Researcher: The target is an ACT domain-containing protein from Actinomycetes.

Target sequence: MGAAFHRVEVSVSDPGEMRSLREHLRRVPGVEVTQIPGTPADGELGVWDVLQVVAAGSGALAVAARSLPAFIRSRRSNVSVTVETTNRTVTITVDNVDDAMPIVEKALDA

Starting antibody Fv, each chain numbered sequentially: VH: QVQLQQSGPGLVKPSGTLSLTCAVSGASFNIGDFSSWVRQSPGRGLEWIGGISSSGRTIYSPSLKSRVTMSVDQPKNQFSLHLTSVTAADTAVYYCARTVGDDHYWGQGTLVTVSS VL: DIQLTQSPSSLSVSVGDRVTITCRASQAIDGIIAWYQQKPGKAPKLLLYAADILQSGVPSRFSGSGSGTDFTLTISSLQPEDFATYYCQHIFEPVFFGGGTKVEIK

A model of the two together, with the target as the first chain:
């Protein structure tokens, strides 16, 4: 492991759930979570804030990722959570967890 | 190379405060690293006490949270445990631990006895 | 509230045996569990993180599996240095350990 730390961006489809998602991820030992403004893509009229998740080791990011299905299932309404790495963007929903999680975990290994 | 060295008194009187310090050498306390305390007694087995991030954010065991405080001294690369209002039930071997990257390091353990 | 139940509490086994230790959660925990080995008078040693991620330097005879509520630690062929107590730990709040499984020589 040569890198000093690892990082991903995480967001949630419902901006009202952002605080809950931030506090959920902050319960993972070994991660630091910072909320930052989203950057609009060309032609978009706005984006949600994102959470920057930083860890010194890949194991803590793996735990953070594996905690996301429990967060999604605990919401009273259907939400989706998007994980963005340098190489991949994956959106996790209650309906696709089994398909999405291997892709997320592989992207964190990259 | 990374070493955790524990210090603190091994005997504490009932109703007193248990105080332990863990000094880390061979690694800085970087963003994303996590420092924790665990204790072990025959009657309770392994028990996680709490943890603290490099920014000072804490997570405490629900059963101990009213009596526990942890802190970090970044310049000295040390972190500390304080447990107040101790009783005989707090007699245990106390271990500090730190995650550095994907590696986990442990202190040598300190037996703390709560007795008159 | 979530509880972890380890079974068995102890095992008497021989060198070369396949050893299986279970950790059962009262609710689904999505693979957020660690396994530790502890020898008398020593600090615990992390073996597996997040159910099945083997730590550096841990022999490949150790493996982890499970999902939902049921998790196992397997030692494929027990070696003399593997006689120890093994603990599972829920590593996402609330953080706590299972009761332990002592693996001892028959």
């Amino acid at each position: 492991m040569g890198a000093a730390f690892h990082r991903v961006e995480v967001s949630v489809s419902d901006p009202g759930e952002m605080r809950s998602l931030r506090e959920h991820l902050r319960r993972v030992p070994g991660v630091e979570v910072t909320q930052i403004p989203g950057t609009p893509a060309d032609g978009e009229l706005g984006v949600w804030d994102v959470l920057q998740v930083v860890a010194a080791g890949s194991g803590a990011l793996a735990v953070a990722a594996r905690s996301l299905p429990a967060f999604i299932r605990s919401r009273r309404s259907n939400v989706s959570v998007t994980v963005e790495t340098t190489n991949r963007t994956v959106t996790i929903t209650v309906d696709n967890v089994d398909d999405a999680m291997p892709i997320v975990e592989k992207a964190l290994d990259a | 190379q990374v070493q955790l060295q524990q210090s603190g008194p091994g005997l504490v009187k009932p109703s007193g405060t248990l105080s332990l310090t863990c000094a880390v050498s061979g690694a800085s306390f970087n963003i994303g690293d996590f420092s924790s305390w665990v204790r072990q007694s025959p009657g309770r087995g392994l028990e996680w006490i709490g943890g603290i991030s490099s920014s000072g954010r804490t997570i405490y065991s629900p059963s101990l949270k009213s009596r526990v405080t942890m802190s970090v001294d970044q310049p000295k690369n040390q972190f500390s445990l304080h447990l107040t209002s101790v009783t005989a039930a707090d007699t245990a071997v106390y271990y500090c631990a730190r995650t550095v990257g994907d590696d986990h390091y442990w202190g040598q353990g300190t037996l703390v006895t709560v007795s008159s | 509230d979530i509880q972890l139940t380890q079974s068995p509490s102890s095992l008497s086994v021989s060198v070369g045996d396949r050893v299986t230790i279970t950790c059962r959660a009262s609710q689904a925990i999505d693979g957020i569990i660690a396994w530790y080995q502890q020898k008398p008078g020593k600090a615990p040693k992390l073996l597996l993180y997040a159910a099945d991620i083997l730590q550096s330097g841990v022999p490949s005879r150790f493996s982890g599996s499970g999902s939902g509520t049921d998790f196992t630690l397997t030692i494929s062929s027990l070696q003399p240095e593997d006689f120890a107590t093994y603990y599972c730990q829920h590593i996402f709040e609330p953080v706590f350990f299972g009761g332990g499984t002592k693996v001892e020589i028959k």

Modeller: Every structure and binding outcome here is predicted, and none is measured.

Researcher: What does heavy-chain G101N do in CDR-H3?

Modeller: G101 grazes target A56 and G57. The modelled interface deteriorates sharply, leaving no reliable pose. This loop may have little room for a side chain here.

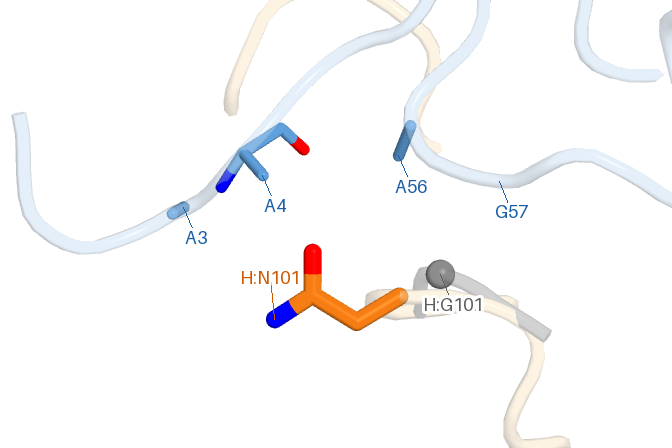
Heavy-chain G101N near target A56 and G57, with the old side chain gray, the new one orange and target residues blue. Only one of the repeated predictions is pictured each time, with dashes for its possible hydrogen bonds; the discussion ignores those that don't recur across predictions.

Researcher: And heavy-chain D102Q with light-chain E93A?

Modeller: D102 packs against target G57 and hydrogen-bonds to S58 and the G59 backbone; E93, in CDR-L3, salt-bridges target R27. The pair is predicted to impair binding severely, with no dependable pose. Both carboxylates disappear, so either loss could be responsible.

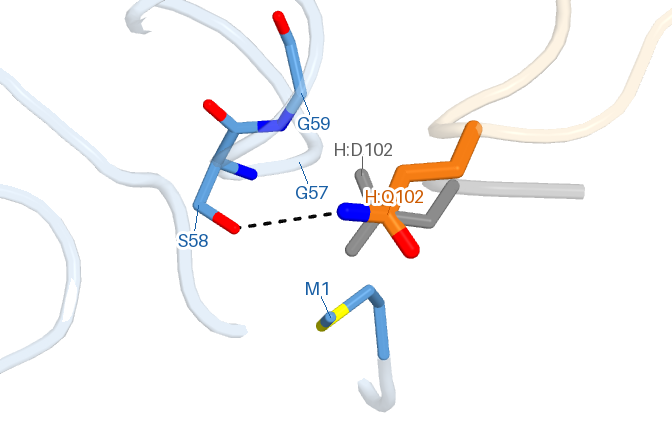
Heavy-chain D102Q beside target G57, S58 and G59.

Researcher: What about heavy-chain G101I?

Modeller: It replaces the same glycine skimming target A56 and G57. The modelled interface deteriorates badly, and no convincing pose emerges. A branched side chain may crowd the loop or restrict its backbone.

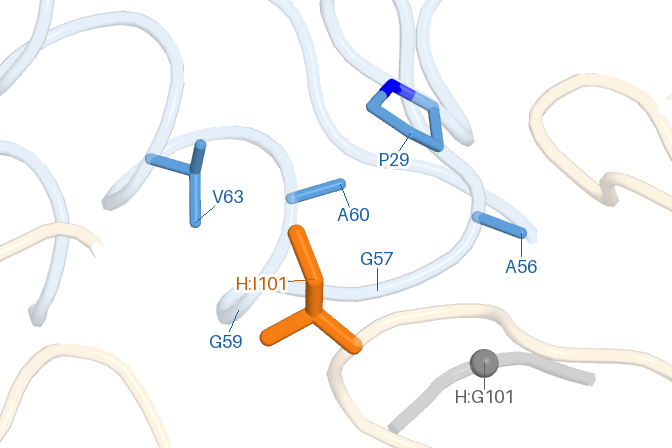
Heavy-chain G101I, overlaid on the earlier pose, near target A56 and G57.

Researcher: How does heavy-chain S54G fare in CDR-H2?

Modeller: S54 only brushes target E32. Predicted binding is essentially unchanged, so the baseline stays. Glycine brushes E32 too, and heavy-chain S55 gains a backbone hydrogen bond to it. The S54 hydroxyl seems dispensable.

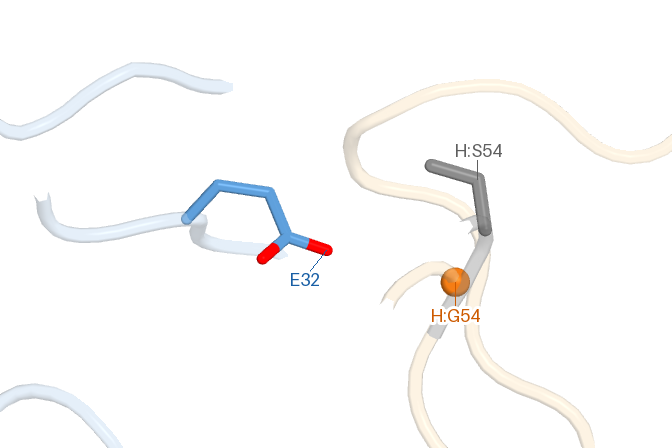
Heavy-chain S54G beside target E32.

Researcher: Next is heavy-chain F34G, in CDR-H1.

Modeller: F34 rests on target P29 and G30. This substitution is predicted to impair binding heavily, leaving the pose uncertain. Glycine probably leaves bare a loop surface that the ring covers.

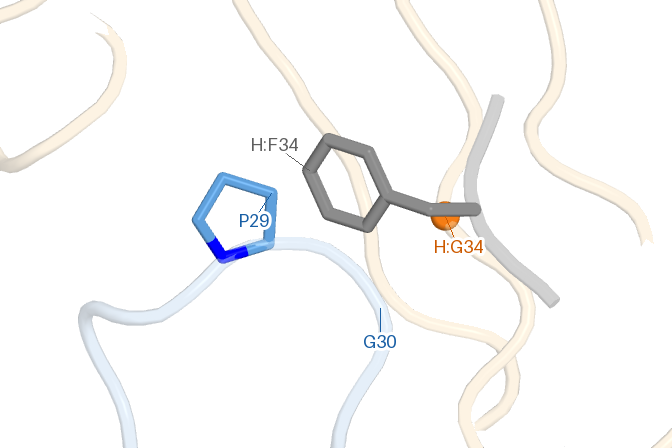
Heavy-chain F34G at target P29 and G30.

Researcher: Suppose heavy-chain R57W and D102N come together?

Modeller: R57, in CDR-H2, salt-bridges target E32 and hydrogen-bonds to the R26 and V31 backbones, despite R26's like charge. D102 holds target G57 to G59. The modelled interface deteriorates greatly, without a trustworthy pose. Losing either charge could matter, as could tryptophan's bulk.

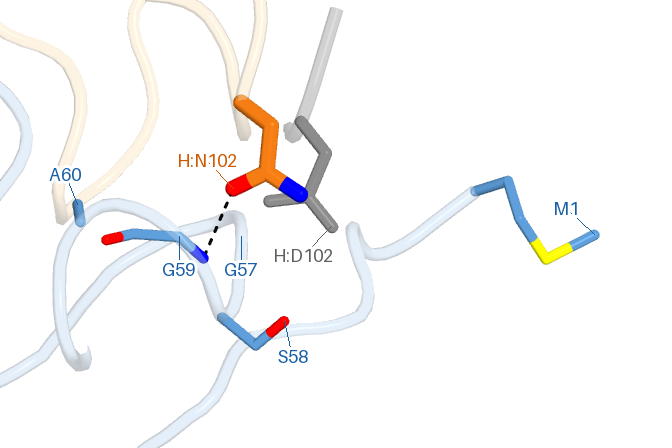
Heavy-chain D102N near target G57, S58 and G59.

Researcher: What happens with heavy-chain I31T?

Modeller: I31, in CDR-H1, lies against target E32 and V54. The modelled interface holds about steady, and the baseline stands. Threonine keeps both contacts, suggesting a smaller branched side chain suffices.

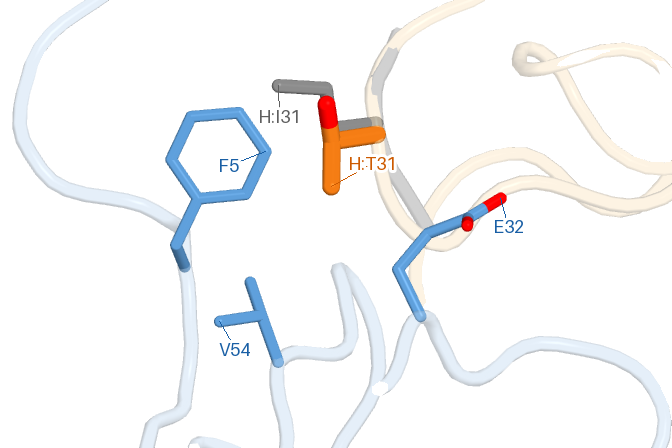
Heavy-chain I31T against target E32 and V54.

Researcher: And light-chain I32Y, in CDR-L1?

Modeller: I32 packs against R66 and S67 on a target helix. The substitution is predicted to improve binding and enters the baseline. Tyrosine covers V63 and S67, while light-chain E93 gains a backbone hydrogen bond with target R27. The broad ring may fit the helix face better.

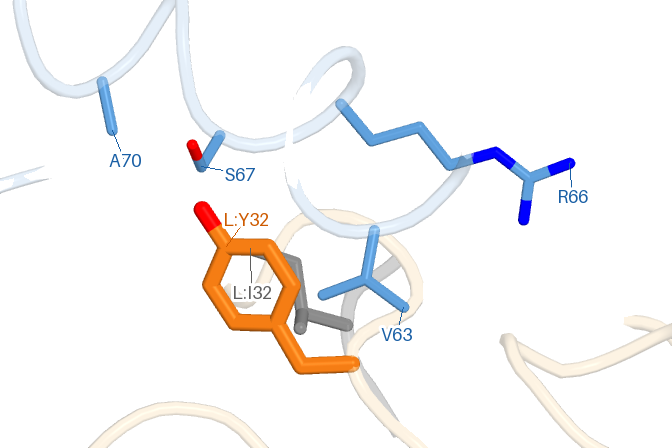
Light-chain I32Y beside target V63, R66, S67 and A70.

Researcher: What comes of heavy-chain F34W with G101N?

Modeller: F34 covers target P29 and G30, and G101 lightly touches A56 and G57. The modelled interface improves, and both carry forward. W34 keeps that packing and hydrogen-bonds to the target V31 backbone, which phenylalanine's ring cannot do. N101 just grazes A56, but heavy-chain G32 and D102 gain backbone hydrogen bonds there. Since G101N alone fares badly earlier, its effect apparently depends on context; neither substitution can take sole credit.

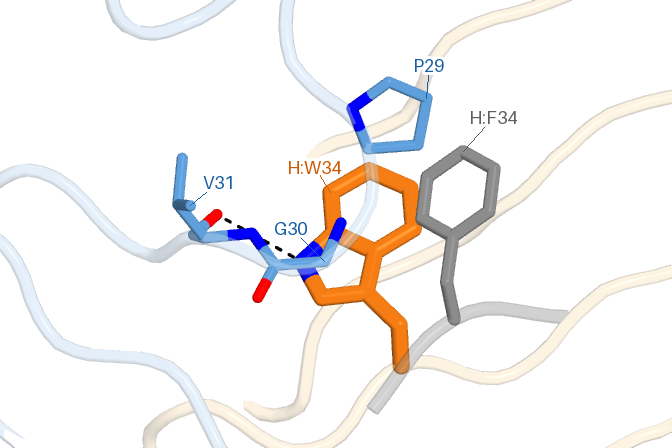
Heavy-chain F34W at target P29, G30 and V31.

Researcher: How about heavy-chain G32A?

Modeller: This CDR-H1 glycine makes a backbone hydrogen bond with target A56. Again the modelled interface improves, giving a new baseline. Alanine keeps the bond and packs against F5, V54, A55 and A56, its methyl probably filling a small hydrophobic hollow. Heavy-chain T99 reaches target A56 and D102 trades G57 for H6, while I31 loses its packing.

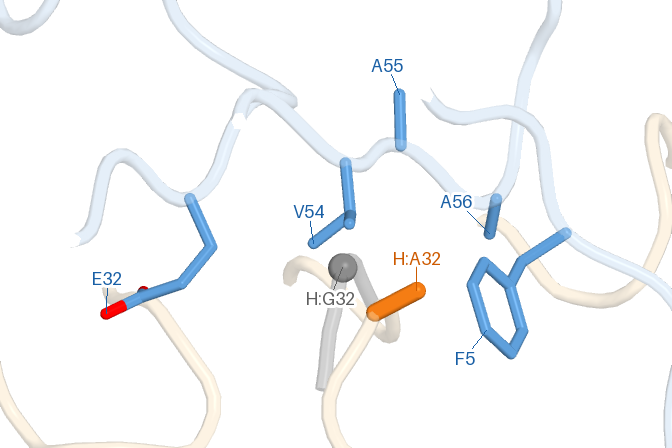
Heavy-chain G32A among target F5, V54, A55 and A56.

Researcher: What does light-chain F92M change in CDR-L3?

Modeller: F92 nestles among target H24, R27, V28 and S67. The substitution is predicted to impair binding, so phenylalanine stays. Methionine touches the same residues, but the heavy chain loses packing on target F5 and H6. A rigid ring may seat the antibody better than a flexible chain.

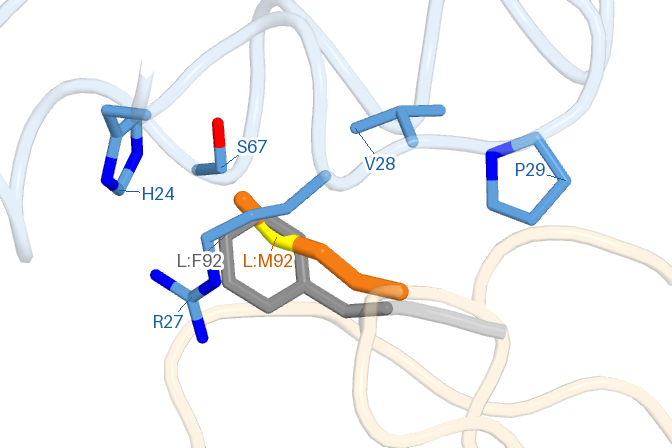
Light-chain F92M among target H24, R27, V28 and S67.

Researcher: And heavy-chain W34Y?

Modeller: W34 lies over target P29 and G30. With tyrosine, the modelled interface deteriorates drastically and no credible pose remains. Since phenylalanine works in the starting design, ring size alone is an unlikely explanation; the hydroxyl may fit poorly.

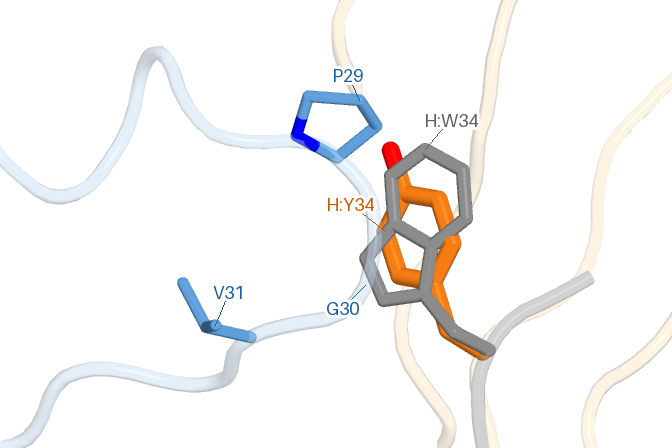
Heavy-chain W34Y, overlaid on the earlier pose, near target P29, G30 and V31.

Researcher: Where does light-chain P94A lead?

Modeller: P94, in CDR-L3, has no consistent target contact. The step is predicted to impair binding greatly. Alanine skims target P29, while light-chain Y49 loses packing on A60 and V63, and D52 loses its salt bridge to R66. Proline probably shapes the loop and thereby positions the light chain.

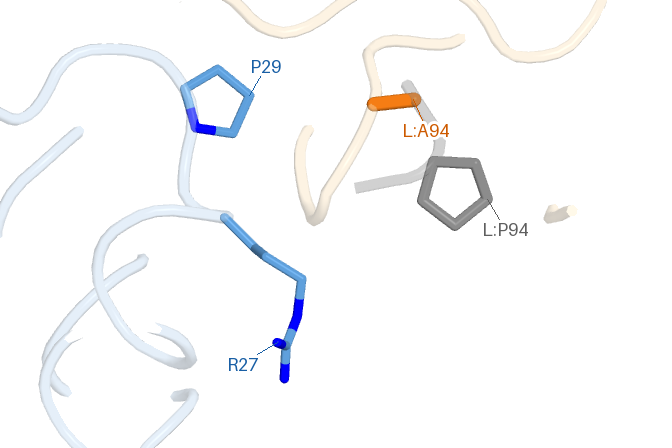
Light-chain P94A near target R27 and P29.

Researcher: What if light-chain Y32I restores the isoleucine?

Modeller: Y32 sits against target V63 and S67. The modelled interface deteriorates markedly, so tyrosine remains. Isoleucine touches both, plus R66, yet heavy-chain A32 loses its F5 packing and A56 hydrogen bond. The ring may support the pose both chains share.

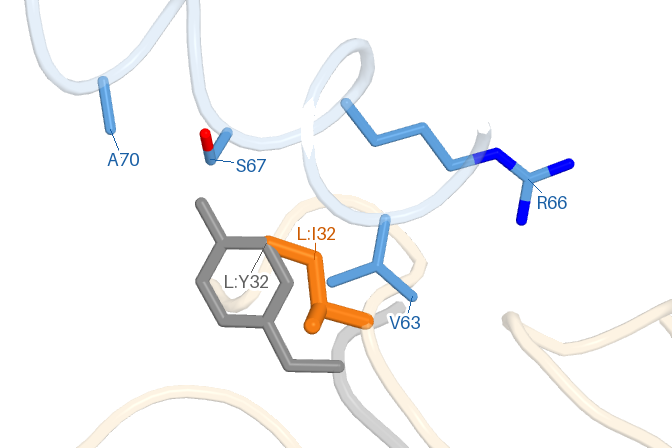
Light-chain Y32I beside target V63, R66, S67 and A70.

Researcher: And light-chain D52S, in CDR-L2?

Modeller: D52 salt-bridges target R66. Predicted binding hardly moves, and the baseline is retained. Serine only brushes R66, so that bridge seems to contribute little.

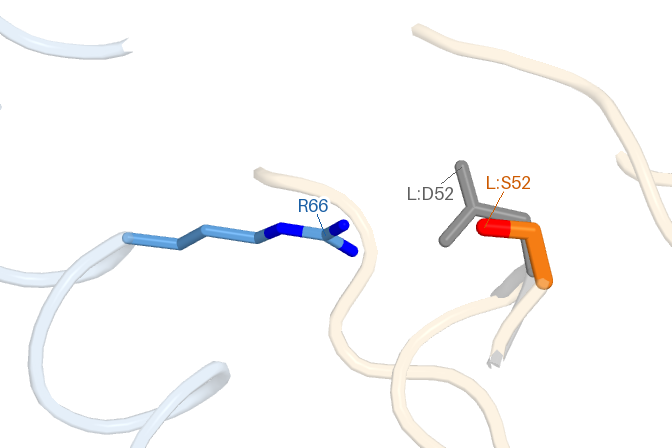
Light-chain D52S near target R66.

Researcher: Which design is best overall?

Modeller: It combines heavy-chain G32A, F34W and G101N with light-chain I32Y. It is predicted to bind far better than the start, with moderate confidence in the interface.

Its sequence: VH: QVQLQQSGPGLVKPSGTLSLTCAVSGASFNIADWSSWVRQSPGRGLEWIGGISSSGRTIYSPSLKSRVTMSVDQPKNQFSLHLTSVTAADTAVYYCARTVNDDHYWGQGTLVTVSS VL: DIQLTQSPSSLSVSVGDRVTITCRASQAIDGYIAWYQQKPGKAPKLLLYAADILQSGVPSRFSGSGSGTDFTLTISSLQPEDFATYYCQHIFEPVFFGGGTKVEIK

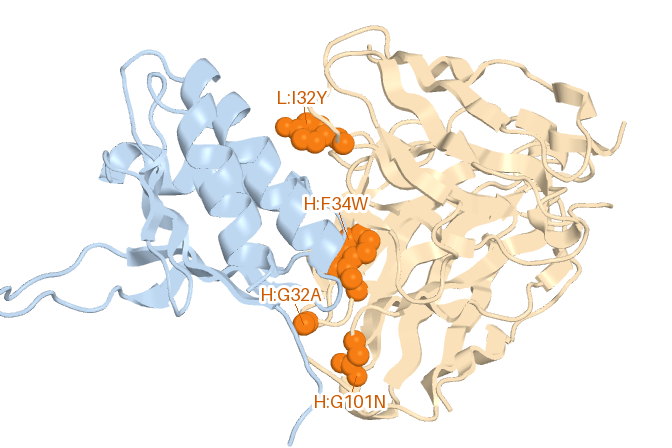
The final complex, target pale blue and binder pale orange, with side chains that differ from the start as orange spheres.

Researcher: What does this target want from a binder?

Modeller: The predictions favor close packing, with backbone hydrogen bonds at target A56. On the heavy chain, that means alanine at 32 against target F5 and V54 to A56, and tryptophan at 34 over P29 and G30, accompanied by N101. Heavy-chain S53 and S55 offer hydroxyls to target E32, and D102 hydrogen-bonds to H6 and S58. Keeping D102, heavy-chain R57 and light-chain E93 looks prudent, though none is changed alone.

On the light chain, they favor tyrosine at 32 against target V63 and S67, phenylalanine at 92 between the helices, and proline at 94. Heavy-chain 31 and 54 and light-chain 52 tolerate the smaller residues tried. The models argue against glycine or tyrosine at heavy-chain 34, enlarging heavy-chain G101 by itself, and swapping those light-chain rings for aliphatic side chains.